# Mutating an antibody Fv against Halobacterium salinarum transcription factor E

The surface this Fv covered spanned helices and strands of the HTH TFE/IIEalpha-type domain of transcription factor E from Halobacterium salinarum. It mixed aromatic side chains with several arginines and a few acidic residues. All structures and outcomes here were computed, and none was measured.

Target sequence: DDPVVQKYLHELVGPKGMPVAAAPPDGEVTDEELAERLGLELNDVRRALFILYENDLATYRRVRDEDSGWLTYLWTFQYENVP

Starting Fv: VH: EVQLVESGGGLVQPGGSLRLSCAASGFKFRKYEMNWVRQAPGKGLEWVGEIDLKSFGGTTHYAESVKGRFTISRDDSKNSLYLQMNSLKTEDTAVYYCARGELGLGESGFFVYTLDPWGQGTTVTVSS VL: DIVMTQTPLSLSVTPGQPASISCKSSQSLLDRDGINLLNWVLQKPGQSPQRLIYEASNRFSGVPDRFSGSGSGTDFTLKISRVEAEDVGVYYCMQTLQLLTFGQGTKLEIK

Predicted structure:
Amino acid sequence: DDPVVQKYLHELVGPKGMPVAAAPPDGEVTDEELAERLGLELNDVRRALFILYENDLATYRRVRDEDSGWLTYLWTFQYENVP
Amino acid sequence: EVQLVESGGGLVQPGGSLRLSCAASGFKFRKYEMNWVRQAPGKGLEWVGEIDLKSFGGTTHYAESVKGRFTISRDDSKNSLYLQMNSLKTEDTAVYYCARGELGLGESGFFVYTLDPWGQGTTVTVSS
Amino acid sequence: DIVMTQTPLSLSVTPGQPASISCKSSQSLLDRDGINLLNWVLQKPGQSPQRLIYEASNRFSGVPDRFSGSGSGTDFTLKISRVEAEDVGVYYCMQTLQLLTFGQGTKLEIK
């Protein structure tokens, strides 16, 4: 909502990453869920998440899906860390 | 510079207890999963266990060989990782390393999990 | 638990000659995206381990290009095209698909 925050995020993640950064969901989300919801390429979503992670604006945990057995990265946005 | 330093190793009798520490510096410790890995004399590396971020409840997982006897904990305010070892056996004799779980972005655009850095290790000897 | 089996366990190589190390896993290391979650790690004498290869075939920064990894699924190989004296140590494969497990290690020596 804050224009200064929006400009900061845009400079950080670029035009391709801004849809990821602009409307973070509440709680945990997968990269696949974000890509589907936003209509973005998965690699663009992952790049944006990694940039946010490097800047302490997102974090992850690894969980094993009991049904599939696959490892899943669950992402949480941490915008309380925006300067 | 990113650094991990283990301490607390020593000589202990079978059935005894010992607590190892790992001091972290040069990075935001609270952001990373942490691991313990051990190496018995003349043997290979054996993963001991991991601990997740405290913000996600600090969930731990252990190798079957140590489950029920070892407990991993962390104190993010002190940038420290701990390994509490109880009911020690001679088979637990090893150099114990702490290692940071690091996420990277691979060339294919996929997330890469690795251990980097590793500490220099602390030696635990379990002997009568 | 995923068992990792390395062969040979020991390898003695004349400097300048190639070396090859095999790693086999008890189950496929391919994740949902088709990526092999297999790493190679080197422990030089008297040192703590250091990373070499991720995703079976990609070198970490600073790793000489004489190191190459290959393989997929359950069968993986680390090759050194021309062994140098600084390459001595113990090489481990490590999987990151599940709870971490290592191979037994392959000791590389110069003869």
């Amino acid at each position: 909502d804050d224009p200064v925050v929006q400009k900061y995020l845009h400079e950080l993640v670029g035009p391709k990453g801004m849809p990821v950064a602009a409307a973070p969901p509440d709680g945990e989300v997968t990269d696949e869920e974000l890509a589907e919801r936003l209509g973005l390429e998965l690699n663009d979503v992952r790049r944006a998440l990694f940039i946010l992670y490097e800047n302490d604006l997102a974090t992850y945990r690894r969980v094993r899906d009991e049904d599939s057995g696959w490892l899943t990265y669950l992402w949480t946005f941490q915008y309380e860390n925006v300067p | 510079e990113v650094q991990l330093v283990e301490s607390g190793g020593g000589l202990v009798q079978p059935g005894g207890s010992l607590r190892l520490s790992c001091a972290a510096s040069g990075f935001k410790f609270r952001k990373y999963e942490m691991n313990w890995v051990r190496q018995a004399p003349g043997k290979g590396l054996e993963w001991v266990g991991e601990i997740d971020l405290k913000s996600f409840g600090g969930t731990t997982h252990y190798a079957e060989s140590v489950k029920g006897r070892f407990t991993i904990s962390r104190d993010d305010s002190k940038n420290s990782l701990y390994l509490q070892m109880n009911s020690l056996k001679t088979e637990d004799t090893a150099v114990y390393y702490c290692a940071r779980g690091e996420l990277g972005l691979g060339e294919s655009g996929f997330f890469v999990y690795t251990l980097d850095p590793w500490g220099q290790g602390t030696t635990v000897t379990v002997s009568s | 638990d995923i068992v990792m089996t390395q062969t040979p366990l020991s390898l003695s190589v004349t400097p300048g000659q190639p070396a090859s190390i095999s790693c086999k896993s008890s189950q496929s290391l391919l994740d949902r995206d088709g990526i092999n979650l297999l790493n190679w790690v080197l422990q030089k004498p008297g040192q703590s381990p250091q990373r070499l290869i991720y995703e079976a075939s990609n070198r970490f920064s600073g790793v000489p290009d004489r190191f190459s990894g290959s393989g997929s699924g359950t069968d993986f190989t680390l090759k050194i095209s021309r062994v140098e004296a600084e390459d001595v140590g113990v090489y481990y494969c490590m999987q990151t698909l599940q709870l971490l497990t290592f191979g037994q290690g392959t000791k590389l020596e110069i003869k």

Binder residues carry a VH or VL prefix, and all others belong to the target. Numbering is sequential along each chain and follows no antibody scheme.

At the start, CDR-H3 laid VH L103 and VH F111 against target Y73 and W75, with VH L105 on R47 and F50. VH E33 and VH E50 paired with target R62, VH K28 paired with D56, and the VL loops reached W70. Each variant was made from the best design so far, called the baseline.

## 1. VL D31N

VL D31N strengthened predicted binding to the target. This CDR-L1 position only grazed target W70 with either side chain, while VH F110 gained packing against Y73. Asparagine is about the size of aspartate, so losing the charge was the likely benefit, although the local contacts did not show why. This variant became the baseline.

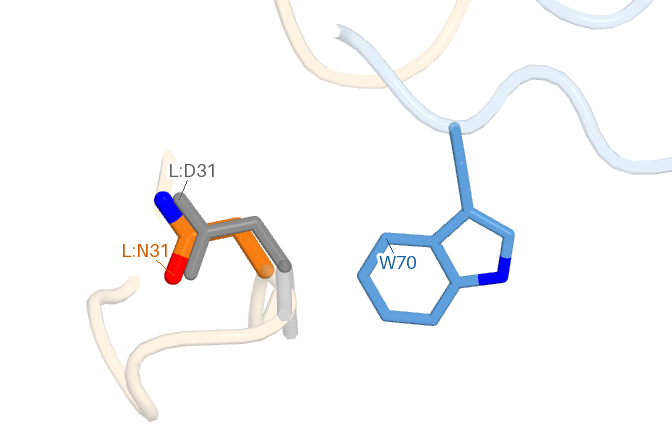
VL D31N beside target W70, with the old side chain gray, the new one orange and the target blue. These views use one predicted model apiece and draw its polar contacts as dashes; a bond that most other predictions lack is treated as absent in the text.

## 2. VH F111D, VL T96W and VL L97I

On this prediction, VH F111D with VL T96W and VL L97I would make binding far weaker. In the baseline, VH F111 lay against target R46, Y73 and W75, VL T96 had no consistent contact, and VL L97 brushed G69. The variant could not be placed reliably on the target, so its contacts were unknown. Putting a carboxylate into an aromatic patch was a plausible cause, but the two CDR-L3 mutations could also have contributed.

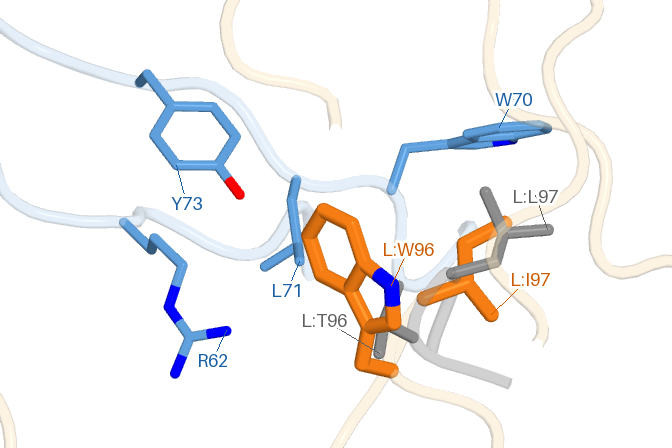
VL L97I and VL T96W with target R62, W70, L71 and Y73.

## 3. VH G109P

Consider VH G109P, which lowered predicted affinity relative to the baseline. The CDR-H3 glycine had only skimmed target N43 and R46, whereas proline packed against N43 and R47 and made a hydrogen bond from its backbone to R46. Other packing appeared too, but VH F110 left Y73 and VL L99 left R64. Proline restricts the backbone and may have shifted the loop at a net cost in this setting. The baseline stood.

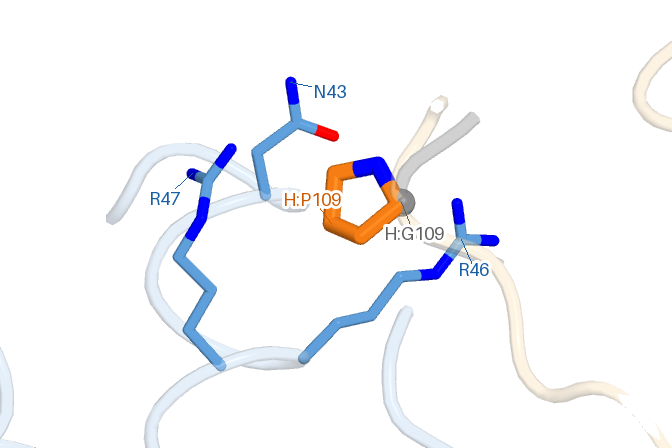
VH G109P with target N43, R46 and R47.

## 4. VL L97S

For VL L97S, modelled affinity improved over the baseline. Leucine had made only glancing contact with target G69. Serine sat against W70, and its backbone formed a hydrogen bond with the backbone of L71. VL Q98 also settled onto W70 as VL R32 left it. The smaller side chain probably let CDR-L3 approach the target strand closely enough to pair with it. The new baseline carried VL D31N and VL L97S.

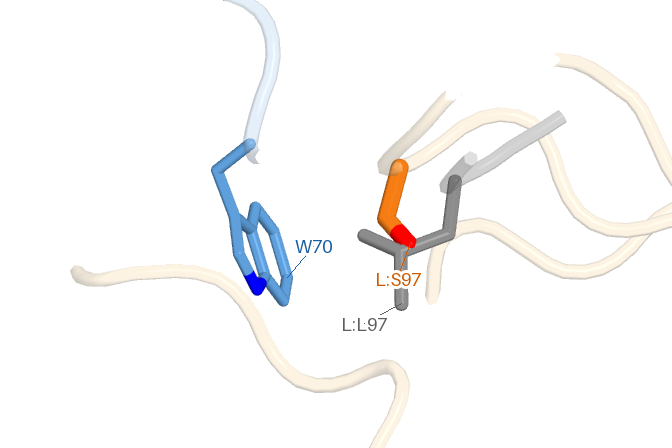
VL L97S next to target W70.

## 5. VH S108T

VH S108T weakened computed binding. The backbone of this CDR-H3 serine had been hydrogen-bonded to target N43, which threonine hardly reached. VH F110 also came off Y73 and VL R32 lost its salt bridge to E32, though VH K31 gained packing on D56. Threonine's branched side chain may have favored a different loop shape, and serine was kept.

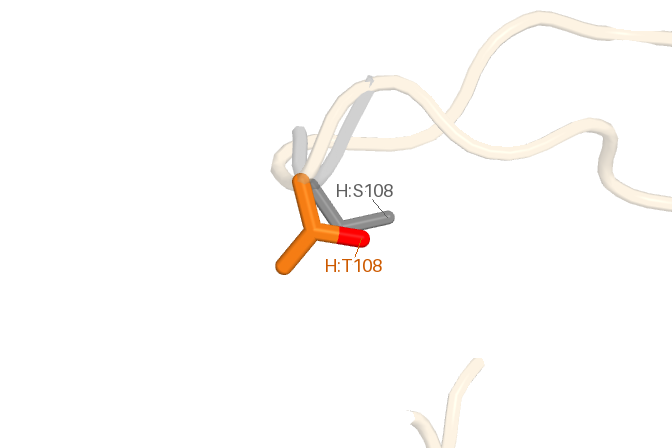
VH S108T, with no target residue near enough to draw.

## 6. VH K28T, VH D52R and VH Y113F

Together, VH K28T, VH D52R and VH Y113F were predicted to make binding weaker. Threonine gave up the salt bridge to target D56. Arginine reached the backbone of R62 with a hydrogen bond but brought two positive charges together. Phenylalanine still rested on R62, without tyrosine's hydrogen bond. Packing on Y60 and Y73 was also reduced elsewhere. No single mutation could be blamed, and none was kept.

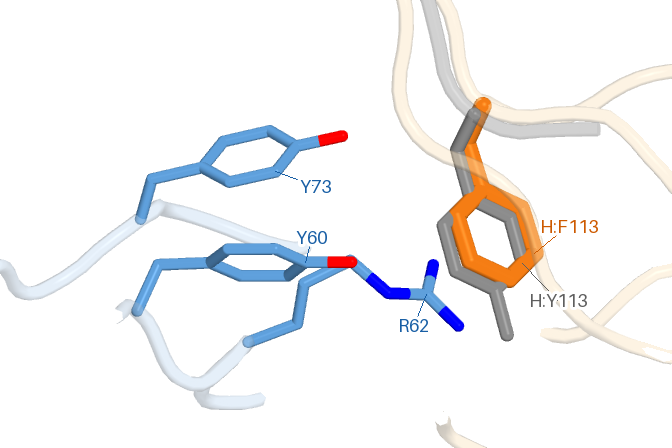
VH Y113F with target Y60, R62 and Y73.

## 7. VL N31D

Take the reversion VL N31D: predicted affinity fell far below the baseline. Both side chains packed against target W70, but with aspartate, VL S97 lost its packing there, VH F110 left Y73 and VH Y113 lost its hydrogen bond to R62. Some new contacts formed without making up the difference. As in variant 1, a negative charge here appeared to cost contacts beyond its own neighborhood, so asparagine stayed.

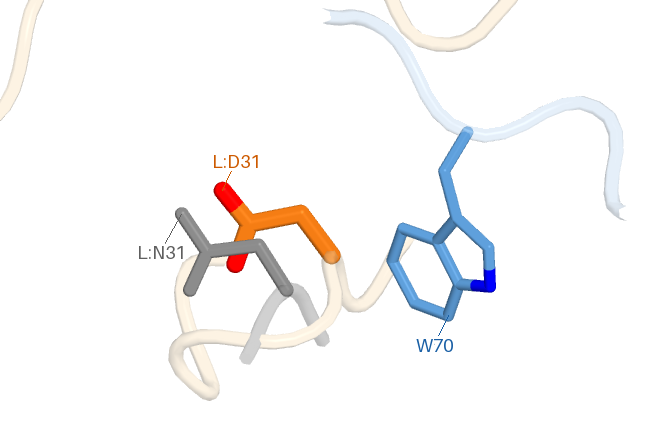
VL N31D beside target W70.

## 8. VH K28R

With VH K28R, the baseline's predicted affinity was retained. Arginine preserved the CDR-H1 salt bridge to target D56, while packing against that residue passed to VH K31. VL contacts with E32 and S68 dropped out at no evident net cost. Either basic side chain seemed to serve, and the baseline kept lysine.

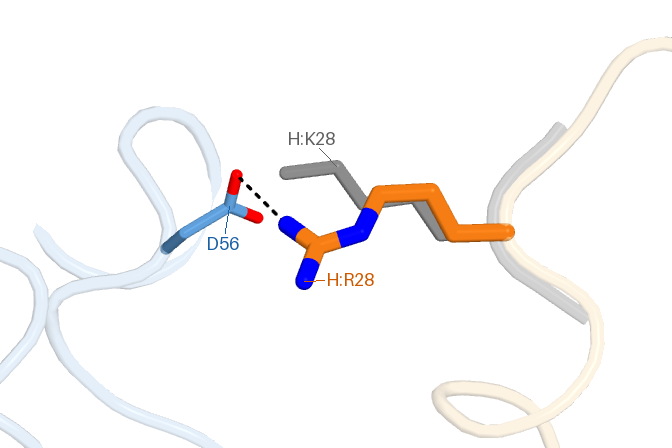
VH K28R next to target D56.

## 9. VH F56D

VH F56D left predicted binding essentially unchanged. The CDR-H2 phenylalanine had covered target T59, Y60 and R61, whereas aspartate packed only on R61 and sat near the like charge of E28. New contacts from VH R30 to target D56, VH K31 to E54 and VH L53 to T59 may have compensated. The mutation was not carried forward.

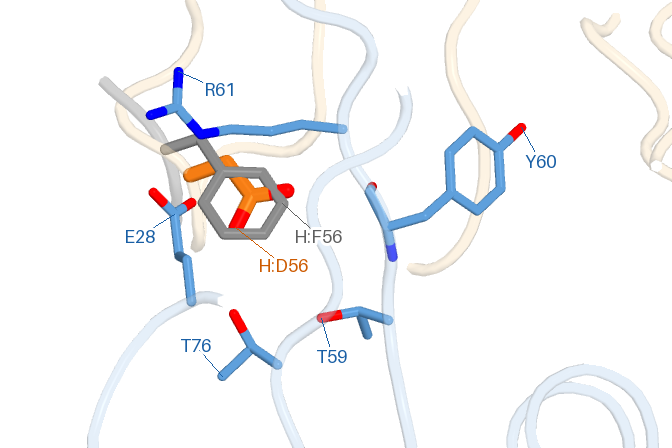
VH F56D with target E28, T59, Y60, R61 and T76.

## 10. VH F110D

According to the prediction, VH F110D would make binding slightly weaker. The ring had packed against target R46 and Y73. Aspartate merely grazed N43 and R46, forming no salt bridge despite the nearby arginine. Neighboring VH F111 gained packing on L49, which perhaps softened the loss. Phenylalanine stayed.

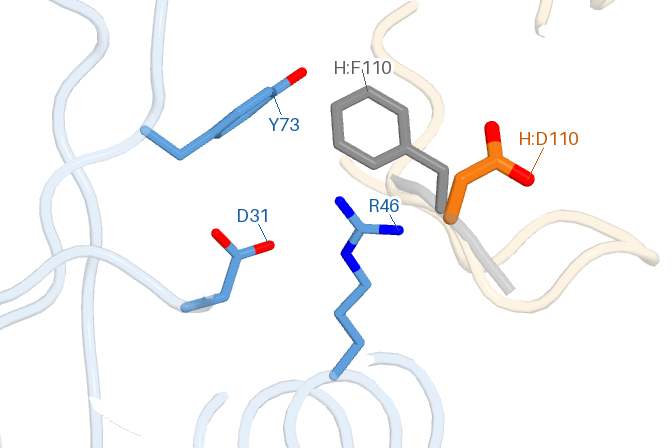
VH F110D with target D31, R46 and Y73.

## 11. VH F110H

At the same position, consider VH F110H, which lowered modelled affinity from the baseline. Histidine packed against target R46 and hydrogen-bonded to it, but lost Y73. Elsewhere, polar contacts to N43, R62 and E32 gave way to others at D56 and R64. Both replacements suggested that reaching Y73 mattered, though neither made clear why histidine cost more than aspartate. The baseline was unchanged.

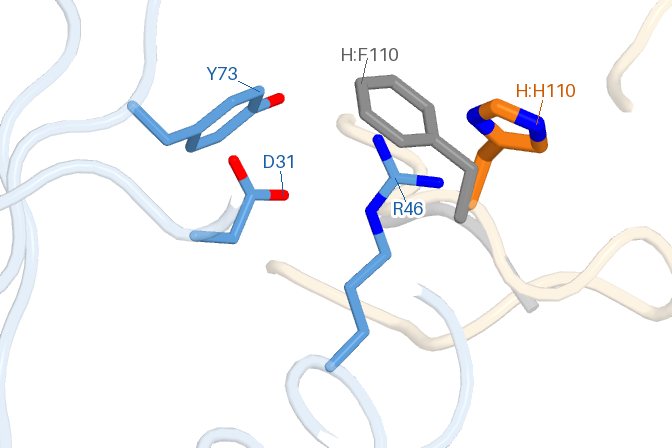
VH F110H among target D31, R46 and Y73.

## 12. VH E33Q

For VH E33Q, computed affinity held at about the baseline level. Glutamine scarcely touched target R62, where glutamate had formed a salt bridge, and VH E50 and VH Y113 lost their polar contacts to R62 as well. In exchange, the VL T96 backbone hydrogen-bonded to R62 and VH R30 paired with D56. Either these compensated or the original bridges contributed little. Glutamate was kept.

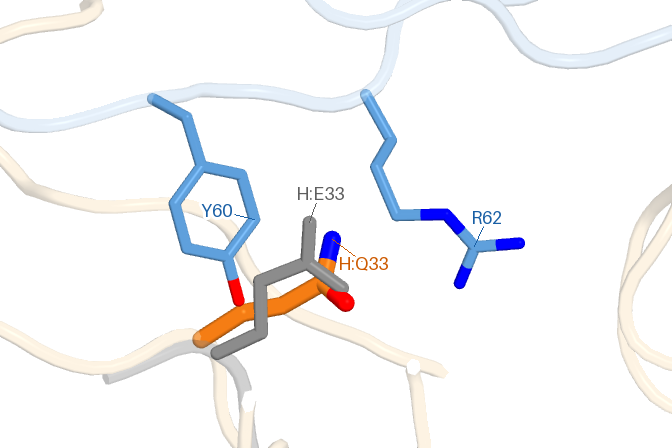
VH E33Q with target Y60 and R62.

## 13. VL N31L

VL N31L left modelled binding about where it was. Leucine packed against target W70 as asparagine had, while target E32 lost both its attraction to VL R32 and its close approach to the like-charged VL D33. Since an amide and a hydrocarbon did equally well, avoiding aspartate's charge seemed to be what counted. Asparagine remained in the baseline.

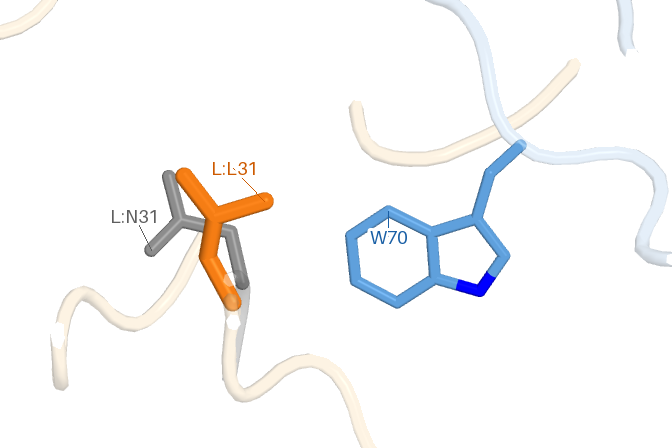
VL N31L beside target W70.

## 14. VL S28W

VL S28W was predicted to make binding slightly weaker. Serine and tryptophan both made only marginal contact with target W70, so the large ring bought no packing of its own at this edge of CDR-L1. VH K31 gained packing on D56. The contacts did not explain the small decline, and the mutation was dropped.

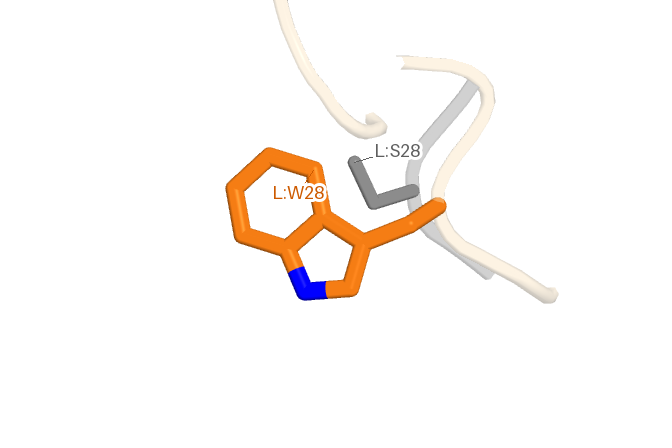
VL S28W, with no target residue close enough to show.

## 15. VH K31L

Take VH K31L, which put predicted affinity far below the baseline. This CDR-H1 lysine had formed a salt bridge with target D56 and a hydrogen bond with Q78. Leucine packed against D56 and T59 but could make neither bond. Hydrogen bonds to N43 and R62 also disappeared, despite gains at Y53 and N81. The polar patch around D56 apparently needed a charged partner here more than it needed packing. Lysine stayed.

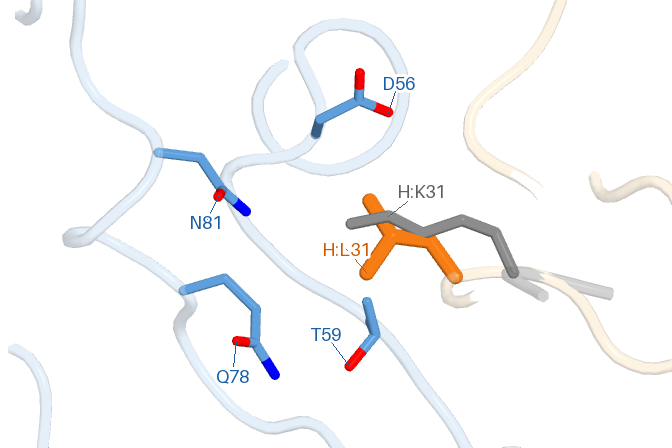
VH K31L with target D56, T59, Q78 and N81.

## 16. VH D52R, VH S108E and VL R32K

With VH D52R, VH S108E and VL R32K, computed affinity was greatly diminished versus the baseline. VH E108 kept the backbone hydrogen bond to target N43, and VL K32 kept the salt bridge to E32. VH R52 bonded to the R62 backbone but lay near positively charged R61, and VH F110 lost Y73. Repulsion was a reasonable suspect, as in variant 6, though VH D52R was never tested alone. All three were discarded.

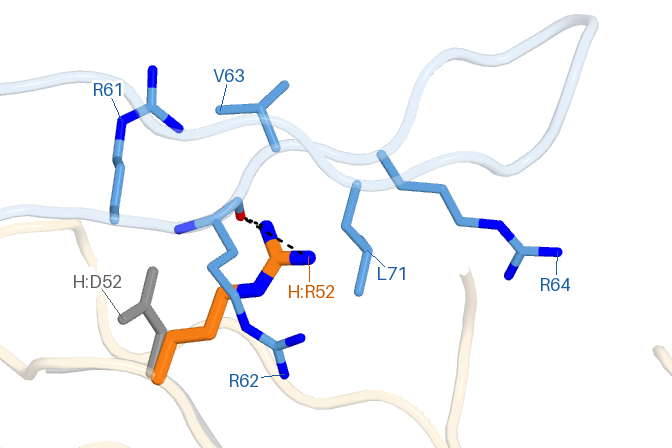
VH D52R with target R61, R62, V63, R64 and L71.

## 17. VH G104L

VH G104L made no real difference to predicted binding. Like glycine, leucine only brushed target F50, although VH F111 gained packing on L49. This CDR-H3 position seemed to have room for a side chain without offering it much to rest on. Glycine was retained.

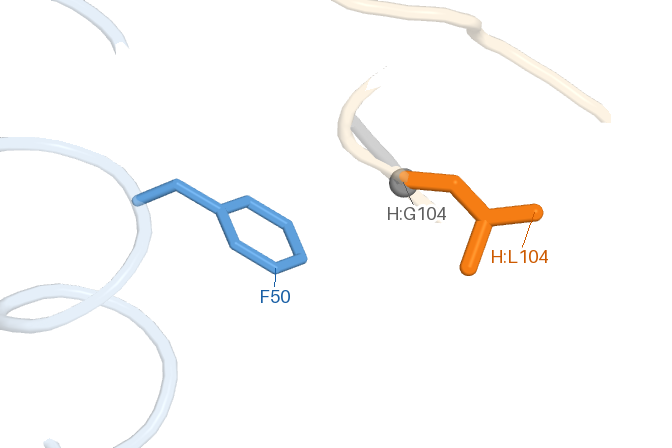
VH G104L next to target F50.

## 18. VH K31R, VH S55K and VH G109P

On this prediction, VH K31R with VH S55K and VH G109P would make binding slightly stronger. VH R31 kept the salt bridge to target D56, packed against it and hydrogen-bonded to the Y53 backbone. Where serine had made no stable contact, VH K55 lay on T59, took over the hydrogen bond to Q78 and paired with E80. VH P109 repeated its contacts from variant 3. VH R30 replaced VH K28 in bridging to D56, and VH S108 lost its bond to N43.

Proline alone had hurt an earlier baseline, so the basic residues may have supplied the gain, but their effects were not isolated. All three mutations were carried forward.

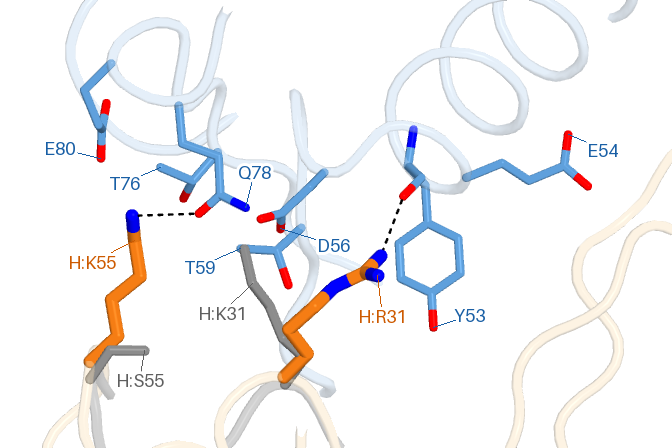
VH K31R and VH S55K with target Y53, D56, T59, Q78 and E80.

## The resulting design

Variant 18 was the best overall, combining VL D31N, VL L97S, VH K31R, VH S55K and VH G109P. Its interface was modelled with confidence, and its predicted binding was far better than that of the starting Fv.

Final Fv: VH: EVQLVESGGGLVQPGGSLRLSCAASGFKFRRYEMNWVRQAPGKGLEWVGEIDLKKFGGTTHYAESVKGRFTISRDDSKNSLYLQMNSLKTEDTAVYYCARGELGLGESPFFVYTLDPWGQGTTVTVSS VL: DIVMTQTPLSLSVTPGQPASISCKSSQSLLNRDGINLLNWVLQKPGQSPQRLIYEASNRFSGVPDRFSGSGSGTDFTLKISRVEAEDVGVYYCMQTSQLLTFGQGTKLEIK

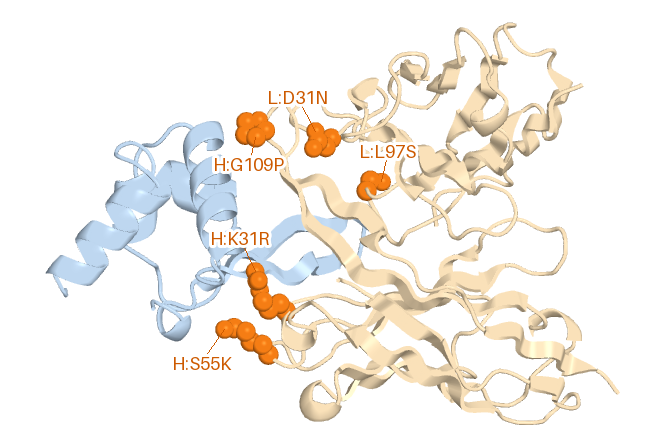
The whole final complex, with the target pale blue, the binder pale orange and the mutated side chains as orange spheres.

## What this target wanted from a binder

The predictions favored a hydrophobic CDR-H3, with VH L103, VH L105, VH F110 and VH F111 covering the target's aromatic patch, although the two leucines were never varied. Every variant seen to lose the contact between VH 110 and Y73 fared worse.

Beside target W70, they favored an uncharged residue at VL 31 and a small serine at VL 97, whose backbone paired with L71. Facing D56, Q78 and E80, they favored a basic side chain at VH 31, possibly helped by lysine at VH 55. Individual substitutions at VH 28, VH 33, VH 56 and VH 104 were tolerated.

The clearest things to avoid were aspartate at VL 31 and leucine at VH 31, followed by threonine at VH 108 and polar replacements for VH F110. Aspartate at VH 111 and arginine at VH 52, next to the target's own arginines, also looked unfavorable, but that evidence came only from combined mutations.